A tryptophan, two positions from a tyrosine on the same strand, marked the site on the target, the ATP-dependent Clp protease proteolytic subunit from Gammaproteobacteria. The binder was a 63-residue minibinder.

Target sequence: MNNWYQIKAQANKHADVYIYDYIGDYGVEAKRFVMELQALDVEQINLRINSPGGSVTDGFAIYNALHRHPAKIIAHIDSLAASMASIIALTGETVHMADNAFYMIHRPWAYAVGDAEELSKIIEILDKNEAKIVNIYHQKSNLADDKIKAMMYETSWLTAAEAKEYGFIDEITEAVNIAAYVKPNQYKNTPQTLIKHSENNTVNALQRHKLALKRSLL

Starting binder: MIEVELPEPFKELEIESAEKKGNYILVKFKTKKKPPTLLMKGDKKMTEEDAEYVLKNGVRARI

Here is the predicted structure of the unmutated complex.
């Protein structure tokens, strides 16, 4: 079992907490994270982030647990804080970002199939989530809501200098030699230095799944 | 009609309409059965991975 997050206590009542994987199933799962965080009796949490994001639900659970924790939180963007991970980074009272890291914001997106009533409910939920995300970015940045929404619509990848200029981070730190991971087609405008190519034989499983889907539609 | 770029299996379906509704695109298909409506947010383009997920699960949403 891979430990894609770790909670470590240090002698000076500091703890290092890592979010170094996808947020959600098969990554940083909110239930375990929140339980371990709640048991952590320290004065300061060094929250280290290298994550492409993930589940909105798990992400907000983690965000709320960090925000509620009595310890002082210092966030460190070690390589990548994308999507929901960029939101979680903002639980830091102070946000540090490695000189070679990326901070990415975008709006919640979805594909859905259903009838009109089902799709109406999905749209309502997506709009509410977007509004919450805009509010969090607004409270941490020096940007107006309209600018934030525009940047989210374009899927904006920010360097450390840009993220500091906009107010998302406080301090630029020395580059950290840690690889970041984003799938090739996961996000628009992805910097090439972050793209990893899939190598395996997912094609066979995909072909069988495609046949079943064609039958269900025809 | 808004131009959308759809992968398999949606690519084989004839599109009846594609309309923008706020920040969303609703794509209706011509079929003999009662077809699902496809909702797309923000992007006029969809990957094969996303198409398979949404057909299996009804929805794919993330930040």
């Amino acid at each position: 079992m891979n430990n894609w997050y770790q909670i470590k206590a240090q002698a000076n009542k500091h703890a290092d907490v890592y979010i170094y994987d996808y947020i959600g199933d098969y990554g940083v799962e909110a239930k375990r994270f929140v339980m371990e965080l709640q048991a952590l009796d320290v004065e300061q949490i060094n929250l280290r982030i290298n994550s492409p994001g993930g589940s909105v639900t798990d992400g907000f659970a983690i965000y709320n647990a960090l925000h509620r924790h009595p310890a002082k939180i210092i966030a460190h963007i070690d390589s990548l804080a994308a999507s929901m991970a960029s939101i979680i980074a903002l639980t830091g009272e102070t946000v540090h970002m490695a000189d070679n890291a990326f901070y990415m914001i975008h709006r919640p997106w979805a594909y859905a199939v259903g009838d009109a009533e089902e799709l109406s409910k999905i749209i309502e939920i997506l709009d509410k989530n977007e509004a919450k995300i805009v509010n969090i970015y607004h409270q941490k940045s020096n940007l107006a809501d309209d600018k934030i929404k525009a940047m989210m619509y374009e899927t904006s990848w920010l360097t450390a200098a840009e993220a500091k200029e906009y107010g998302f981070i406080d301090e630029i730190t020395e580059a950290v030699n840690i690889a970041a991971y984003v799938k090739p087609n996961q996000y628009k405008n992805t910097p090439q230095t972050l793209i990893k190519h899939s190598e395996n034989n997912t094609v066979n499983a995909l072909q069988r799944h495609k046949l079943a889907l064609k039958r269900s539609l025809l | 009609m808004i131009e959308v770029e759809l992968p398999e299996p949606f690519k084989e379906l004839e599109i009846e309409s594609a309309e923008k509704k706020g920040n969303y695109i609703l794509v209706k298909f011509k079929t003999k059965k009662k077809p699902p409506t496809l909702l797309m947010k923000g992007d006029k383009k969809m990957t094969e991975e996303d198409a398979e997920y949404v057909l299996k699960n009804g929805v794919r949403a993330r930040i």

All structures and changes in binding were computed, and none was measured at the bench. Each variant was built on and compared with the template, the best design up to that point. Swaps were always in the binder, and target residues are marked as such.

## Variant 1

All told, the Y24→F, L55→F variant was predicted to bind more weakly than the start. The swaps removed a hydroxyl from the second strand and put an aromatic ring on the helix. Neither design could be placed reliably on the target, so contacts offered no explanation.

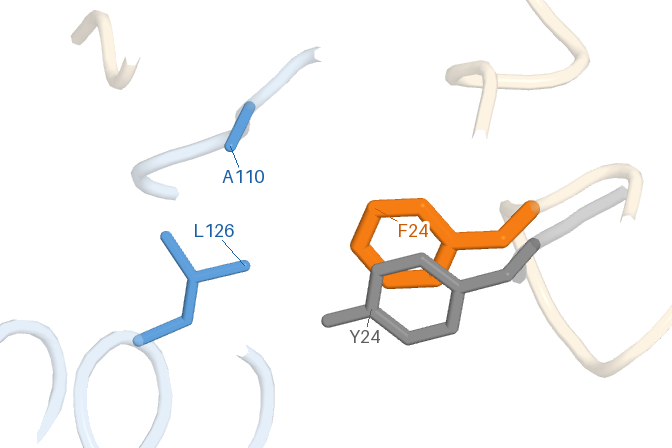
Y24→F near target A110 and L126, with the old binder laid onto the new pose, the old side chain gray, the new one orange and target residues blue. The close-ups each come from a single predicted structure, whose polar contacts are dashed; the text goes by what most predictions agree on, which may be fewer bonds.

## Variant 2

The modelled interface after G42→Q and V54→M was plausibly less stable. A loop lost a flexible glycine and the helix took a longer hydrophobic side chain, but the binding position remained uncertain, as did the cause.

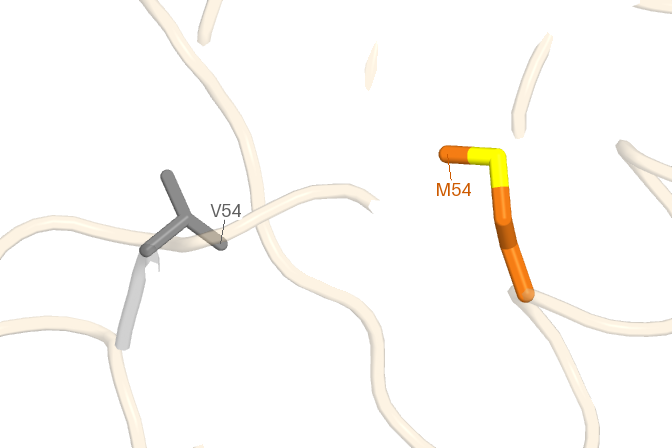
V54→M, with the old binder laid onto the new pose and no target residue near enough to draw.

## Variant 3

For Y53→R with I63→L, computed binding showed a loss relative to the template. The helix traded a ring for a positive charge, and the C-terminal side chain moved its branch point. There were no dependable contacts to interpret.

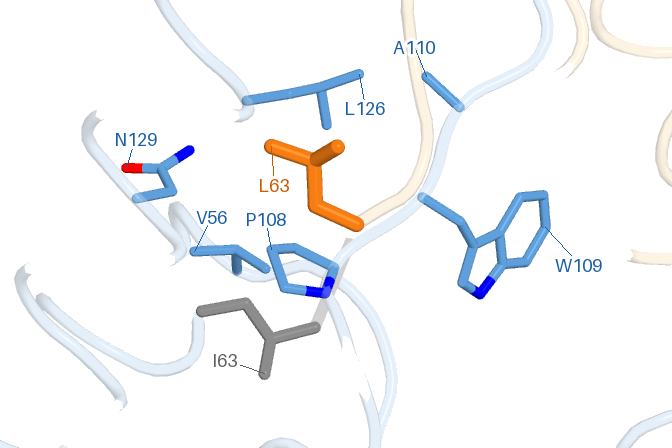
I63→L near target V56, P108 and W109, with the old binder laid onto the new pose.

## Variant 4

Once V54→I and L55→Y were in the sequence, expected affinity was lower. Both swaps enlarged neighbouring helix residues without settling how the binder docked. The start remained the template.

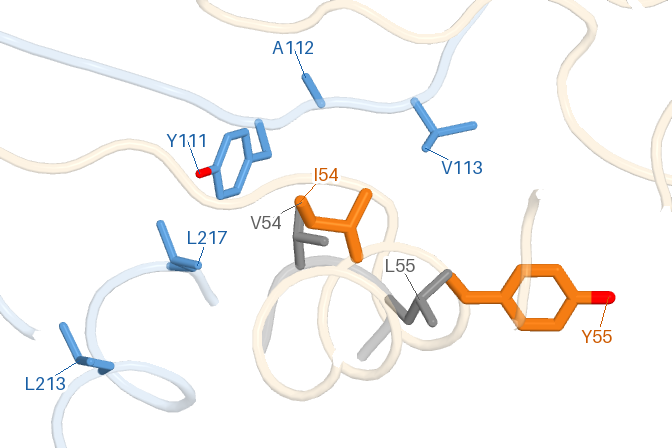
V54→I and L55→Y with target Y111, A112, V113, L213 and L217.

## Variant 5

The N23→E, K41→N variant was predicted to bind more strongly, and it became the template. The binder now had a defined position. Loop residue E23 lay against target R107. On the third strand, N41 rested on target W109, hydrogen-bonded to the backbone of target P108 and paired its own backbone with target A110.

An acid beside an arginine may have helped, as may an amide suited to an exposed backbone, but the swaps were not tested separately.

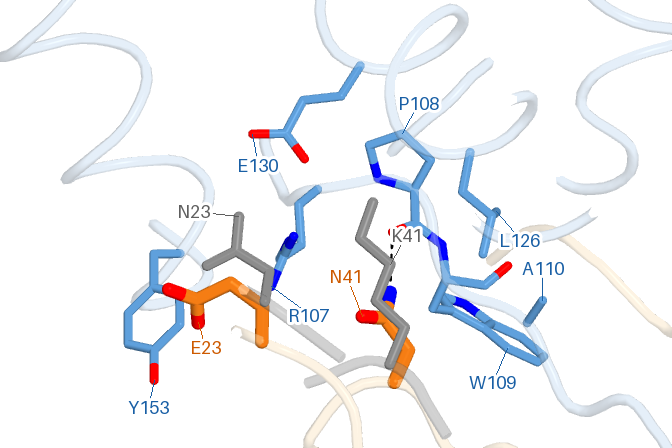
K41→N and N23→E with target R107, P108, W109 and A110.

## Variant 6

After L13→N and K33→A, the computed interface was plausibly less stable. In the template's loops, L13 had grazed target L218 and K33 had leaned on it. Asparagine and alanine offer a leucine less hydrocarbon, which may have mattered, though the variant's placement was too uncertain to tell.

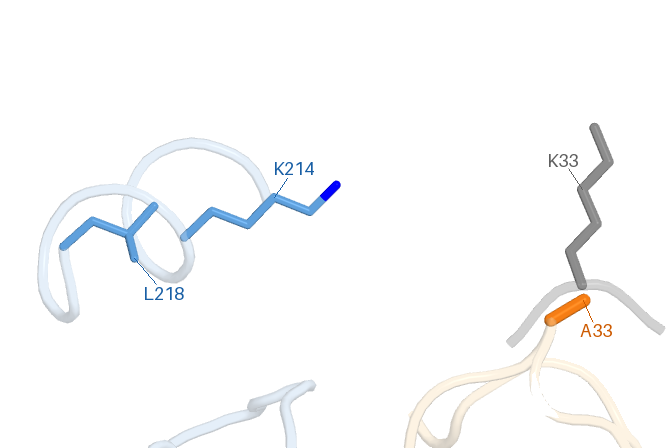
K33→A with target K214 and L218.

## Variant 7

Predicted binding for L39→S with G58→M showed a large loss. On the third strand, L39 had paired with the backbone of target A112 while covering target L119 and I123. Loop residue G58 had bonded to the backbone of target V113.

No reliable docking survived. Serine was probably too small and polar for the hydrophobic patch, and methionine may have resisted a loop shape open to glycine.

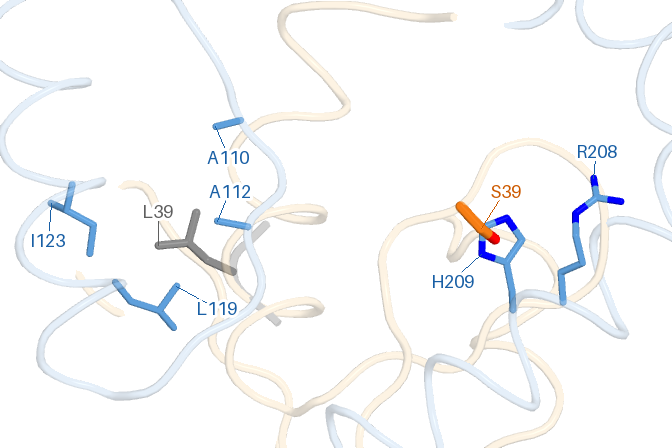
L39→S near target A112, L119 and I123, with the variant laid onto the template's pose.

## Variant 8

With N41→V and V54→M in place, expected affinity was far lower. Valine could not supply the side-chain hydrogen bond that N41 had made to target P108. Methionine may also have fitted poorly where compact V54 had met target Y111, A112 and V113. The model no longer placed the binder with confidence, and either swap could have been responsible.

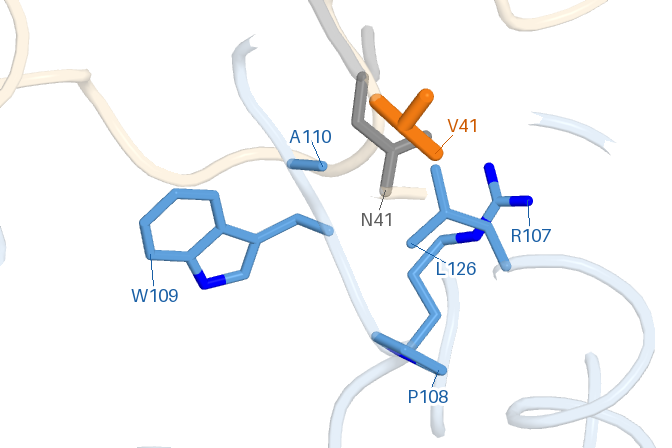
N41→V near target P108, W109 and A110, with the variant laid onto the template's pose.

## Variant 9

Overall, the P9→L, L39→F variant was predicted to bind far more weakly. P9 had only brushed target L213, although proline may have stiffened its loop. Phenylalanine kept position 39 hydrophobic, yet the docking became uncertain, perhaps because a rigid ring fitted target L119 and I123 less well than leucine.

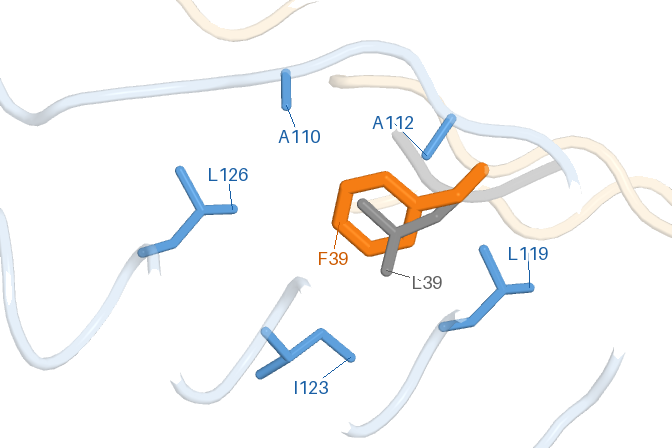
L39→F with target A112, L119, I123 and L126.

## Variant 10

The modelled interface after E23→N and I63→F was plausibly more stable, and both swaps were carried forward. I63 had only skimmed the area around target S83 and H106. F63 settled among target V56, S83, M84, I87, H106, R107, P108, I133 and Y137, and its backbone hydrogen-bonded to target G54, S83 and M84.

The ring seemed to fill a largely hydrophobic pocket and fix the end of the chain. The restored N23 kept contact with target R107 and added a hydrogen bond involving the backbone, so it may have contributed too.

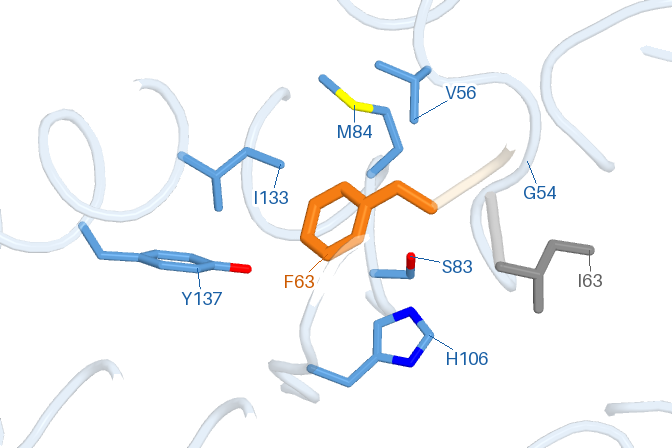
I63→F with target G54, V56, S83, M84, H106, I133 and Y137.

## Variant 11

For N23→D with A61→I, computed binding fell below that of the template. D23 formed a salt bridge with target R107 in place of the earlier contacts. On the fourth strand, I61 reached target V56 as well as A110, and V59 met target I122.

However, binder Y24 lost its contact with target I123 and its hydrogen bond to target D127. Those losses may have outweighed the gains.

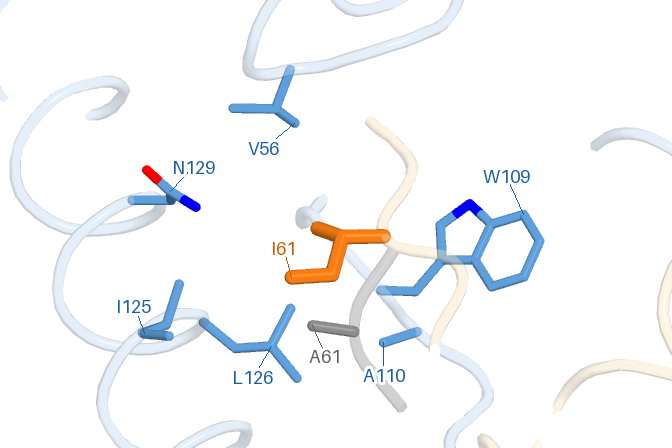
A61→I with target V56, W109, A110 and L126.

## Variant 12

Once L26→R and D43→E were introduced, predicted affinity was far lower. L26, on the second strand, had made only glancing contact with target L119, and loop residue D43 had sat against target K188. These modest contacts did not readily explain why the docking became unreliable. A charge at position 26 may have disturbed the binder's own packing.

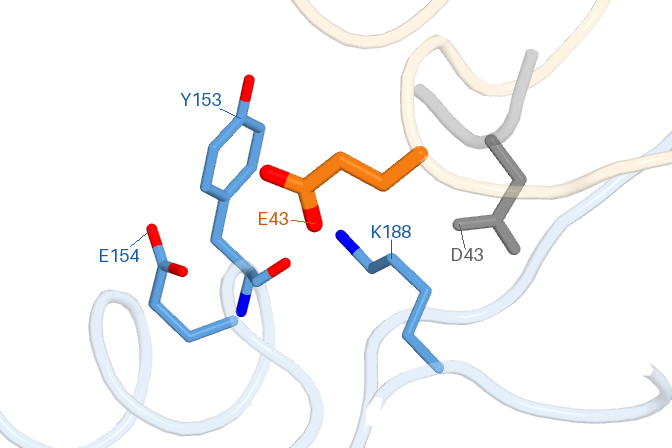
D43→E near target Y153, E154 and K188, with the variant laid onto the template's pose.

## Variant 13

The K44→R, R60→L variant was modelled as binding more strongly and became the template. K44 had made no lasting contact from its loop, whereas R44 lay against target W109 and made a backbone hydrogen bond with target Y111. L60 kept the fourth strand's pairing with target Y111 and also met W109, while binder A61 lost contact with target A110.

Both leucine and the flat end of arginine suit a tryptophan ring, so covering it was a likely shared benefit.

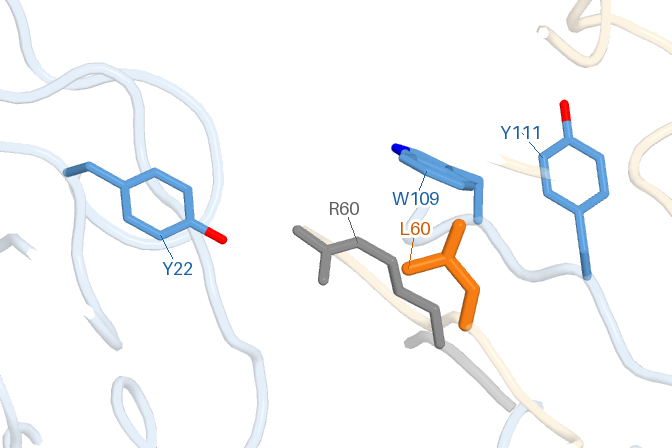
R60→L with target Y22, W109 and Y111.

## Variant 14

After T37→W and L39→K, the predicted interface was plausibly much less stable. On the third strand, T37 had paired with target G114 and touched L119, while L39 had covered target A112, L119 and I123. The variant had no trustworthy placement. A charge on that hydrophobic patch was a likely cost, though the bulky tryptophan could also have interfered.

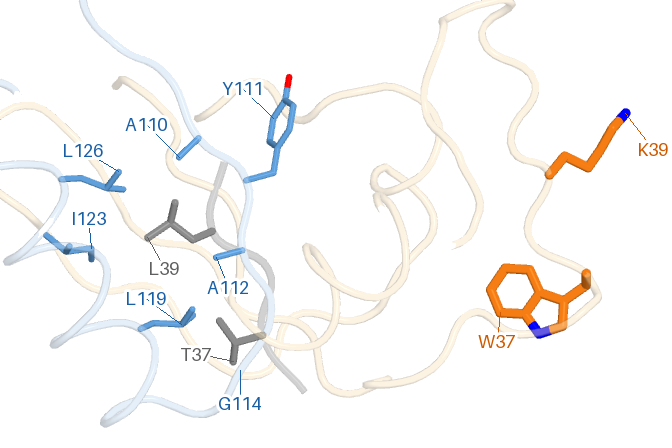
L39→K and T37→W near target A112, G114, L119 and I123, with the variant laid onto the template's pose.

## Variant 15

Computed binding for R44→Y with D50→L showed a large loss against the template. R44 had engaged target W109 and Y111, and helix residue D50 had also rested on that tyrosine. The binder's position became uncertain, suggesting that more hydrophobic side chains were not automatically better beside these rings.

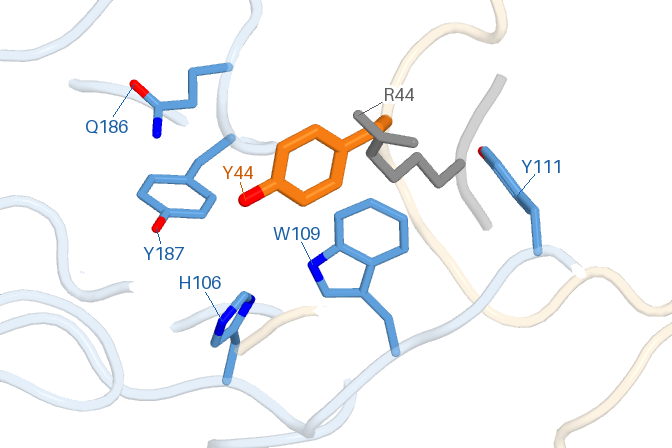
R44→Y with target H106, W109, Y111 and Y187.

## Variant 16

With T37→R and N41→K in the sequence, expected affinity was higher, and both swaps were kept. R37 preserved the contacts with target G114 and L119 and extended to D115 and A116. Binder P36 also reached target D115. K41 gave up target W109, but paired with the backbone of target A110 and formed a salt bridge with target E130.

Long, positive side chains near these acids may have offset the contacts lost between N23 and target R107 and between F63 and target I87. Lysine had also occupied position 41 at the start, so its value probably depended on the rest of the interface.

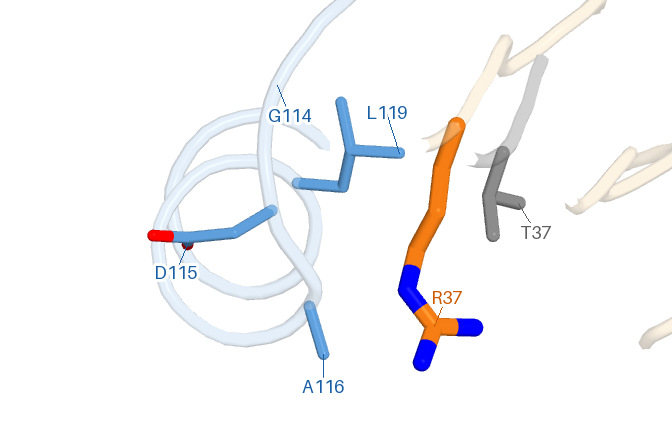
T37→R with target G114, D115, A116 and L119.

## Variant 17

All told, the L39→I, F63→L variant was predicted to bind far more weakly. I39 still touched target L119 and I123 but lost its backbone pairing with target A112. L63 retained only contact with target M84 and P108, without the backbone bonds to G54 and M84. The binder shifted, and R37 left target D115.

Leucine probably underfilled the pocket, and isoleucine's branch near the backbone may have upset the strand pairing.

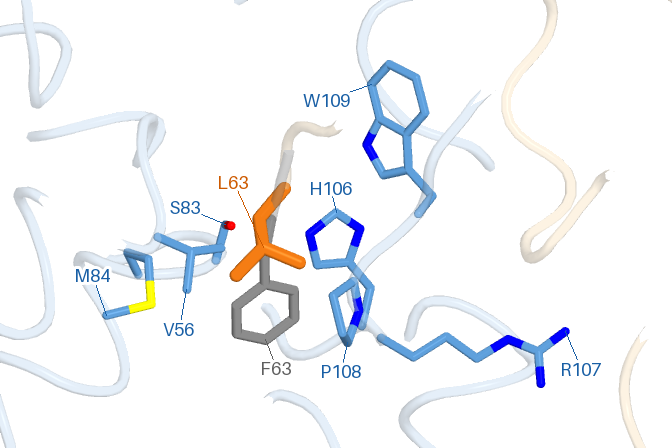
F63→L with target V56, S83, M84, H106 and P108.

## The best design and what the target favors

Variant 16 ranked highest, with far better predicted binding than the start and a confidently modelled interface. Positions 23 and 41 had returned to their original residues, leaving T37→R, K44→R, R60→L and I63→F as the net swaps.

Final binder: MIEVELPEPFKELEIESAEKKGNYILVKFKTKKKPPRLLMKGDRKMTEEDAEYVLKNGVLARF

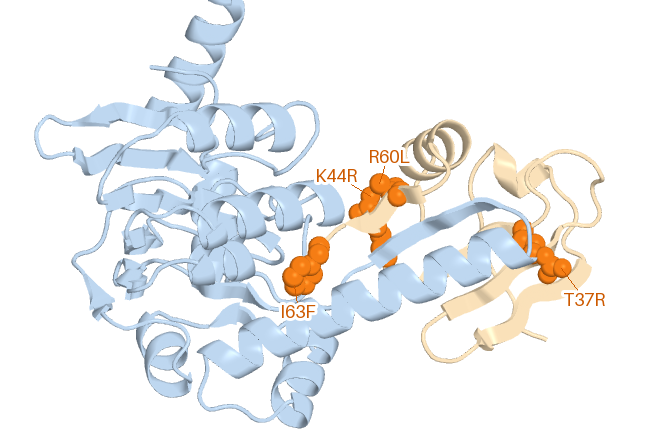
The whole final complex, with the target pale blue, the binder pale orange and side chains that differ from the start as orange spheres.

The predictions favor a binder that pairs its backbone with target W109 through G114, here using R37, L39, K41, G58, L60 and R62. They favor a terminal phenylalanine in the pocket lined by target M84, H106, P108, I133 and Y137, and leucine at position 39 against target L119 and I123. Around these, the preferred design covered target W109 with R44 and L60, set compact V54 against target Y111 to V113, and bonded Y24 to target D127. Its charges complemented the target's, with R37 near target D115, K41 at target E130 and D43 at target K188.

The predictions argue against a smaller aliphatic residue at position 63, against polar, charged, aromatic or beta-branched replacements for L39, and against enlarging V54 or G58. Every swap came with a partner, so each preference is an inference from paired changes and their modelled contacts.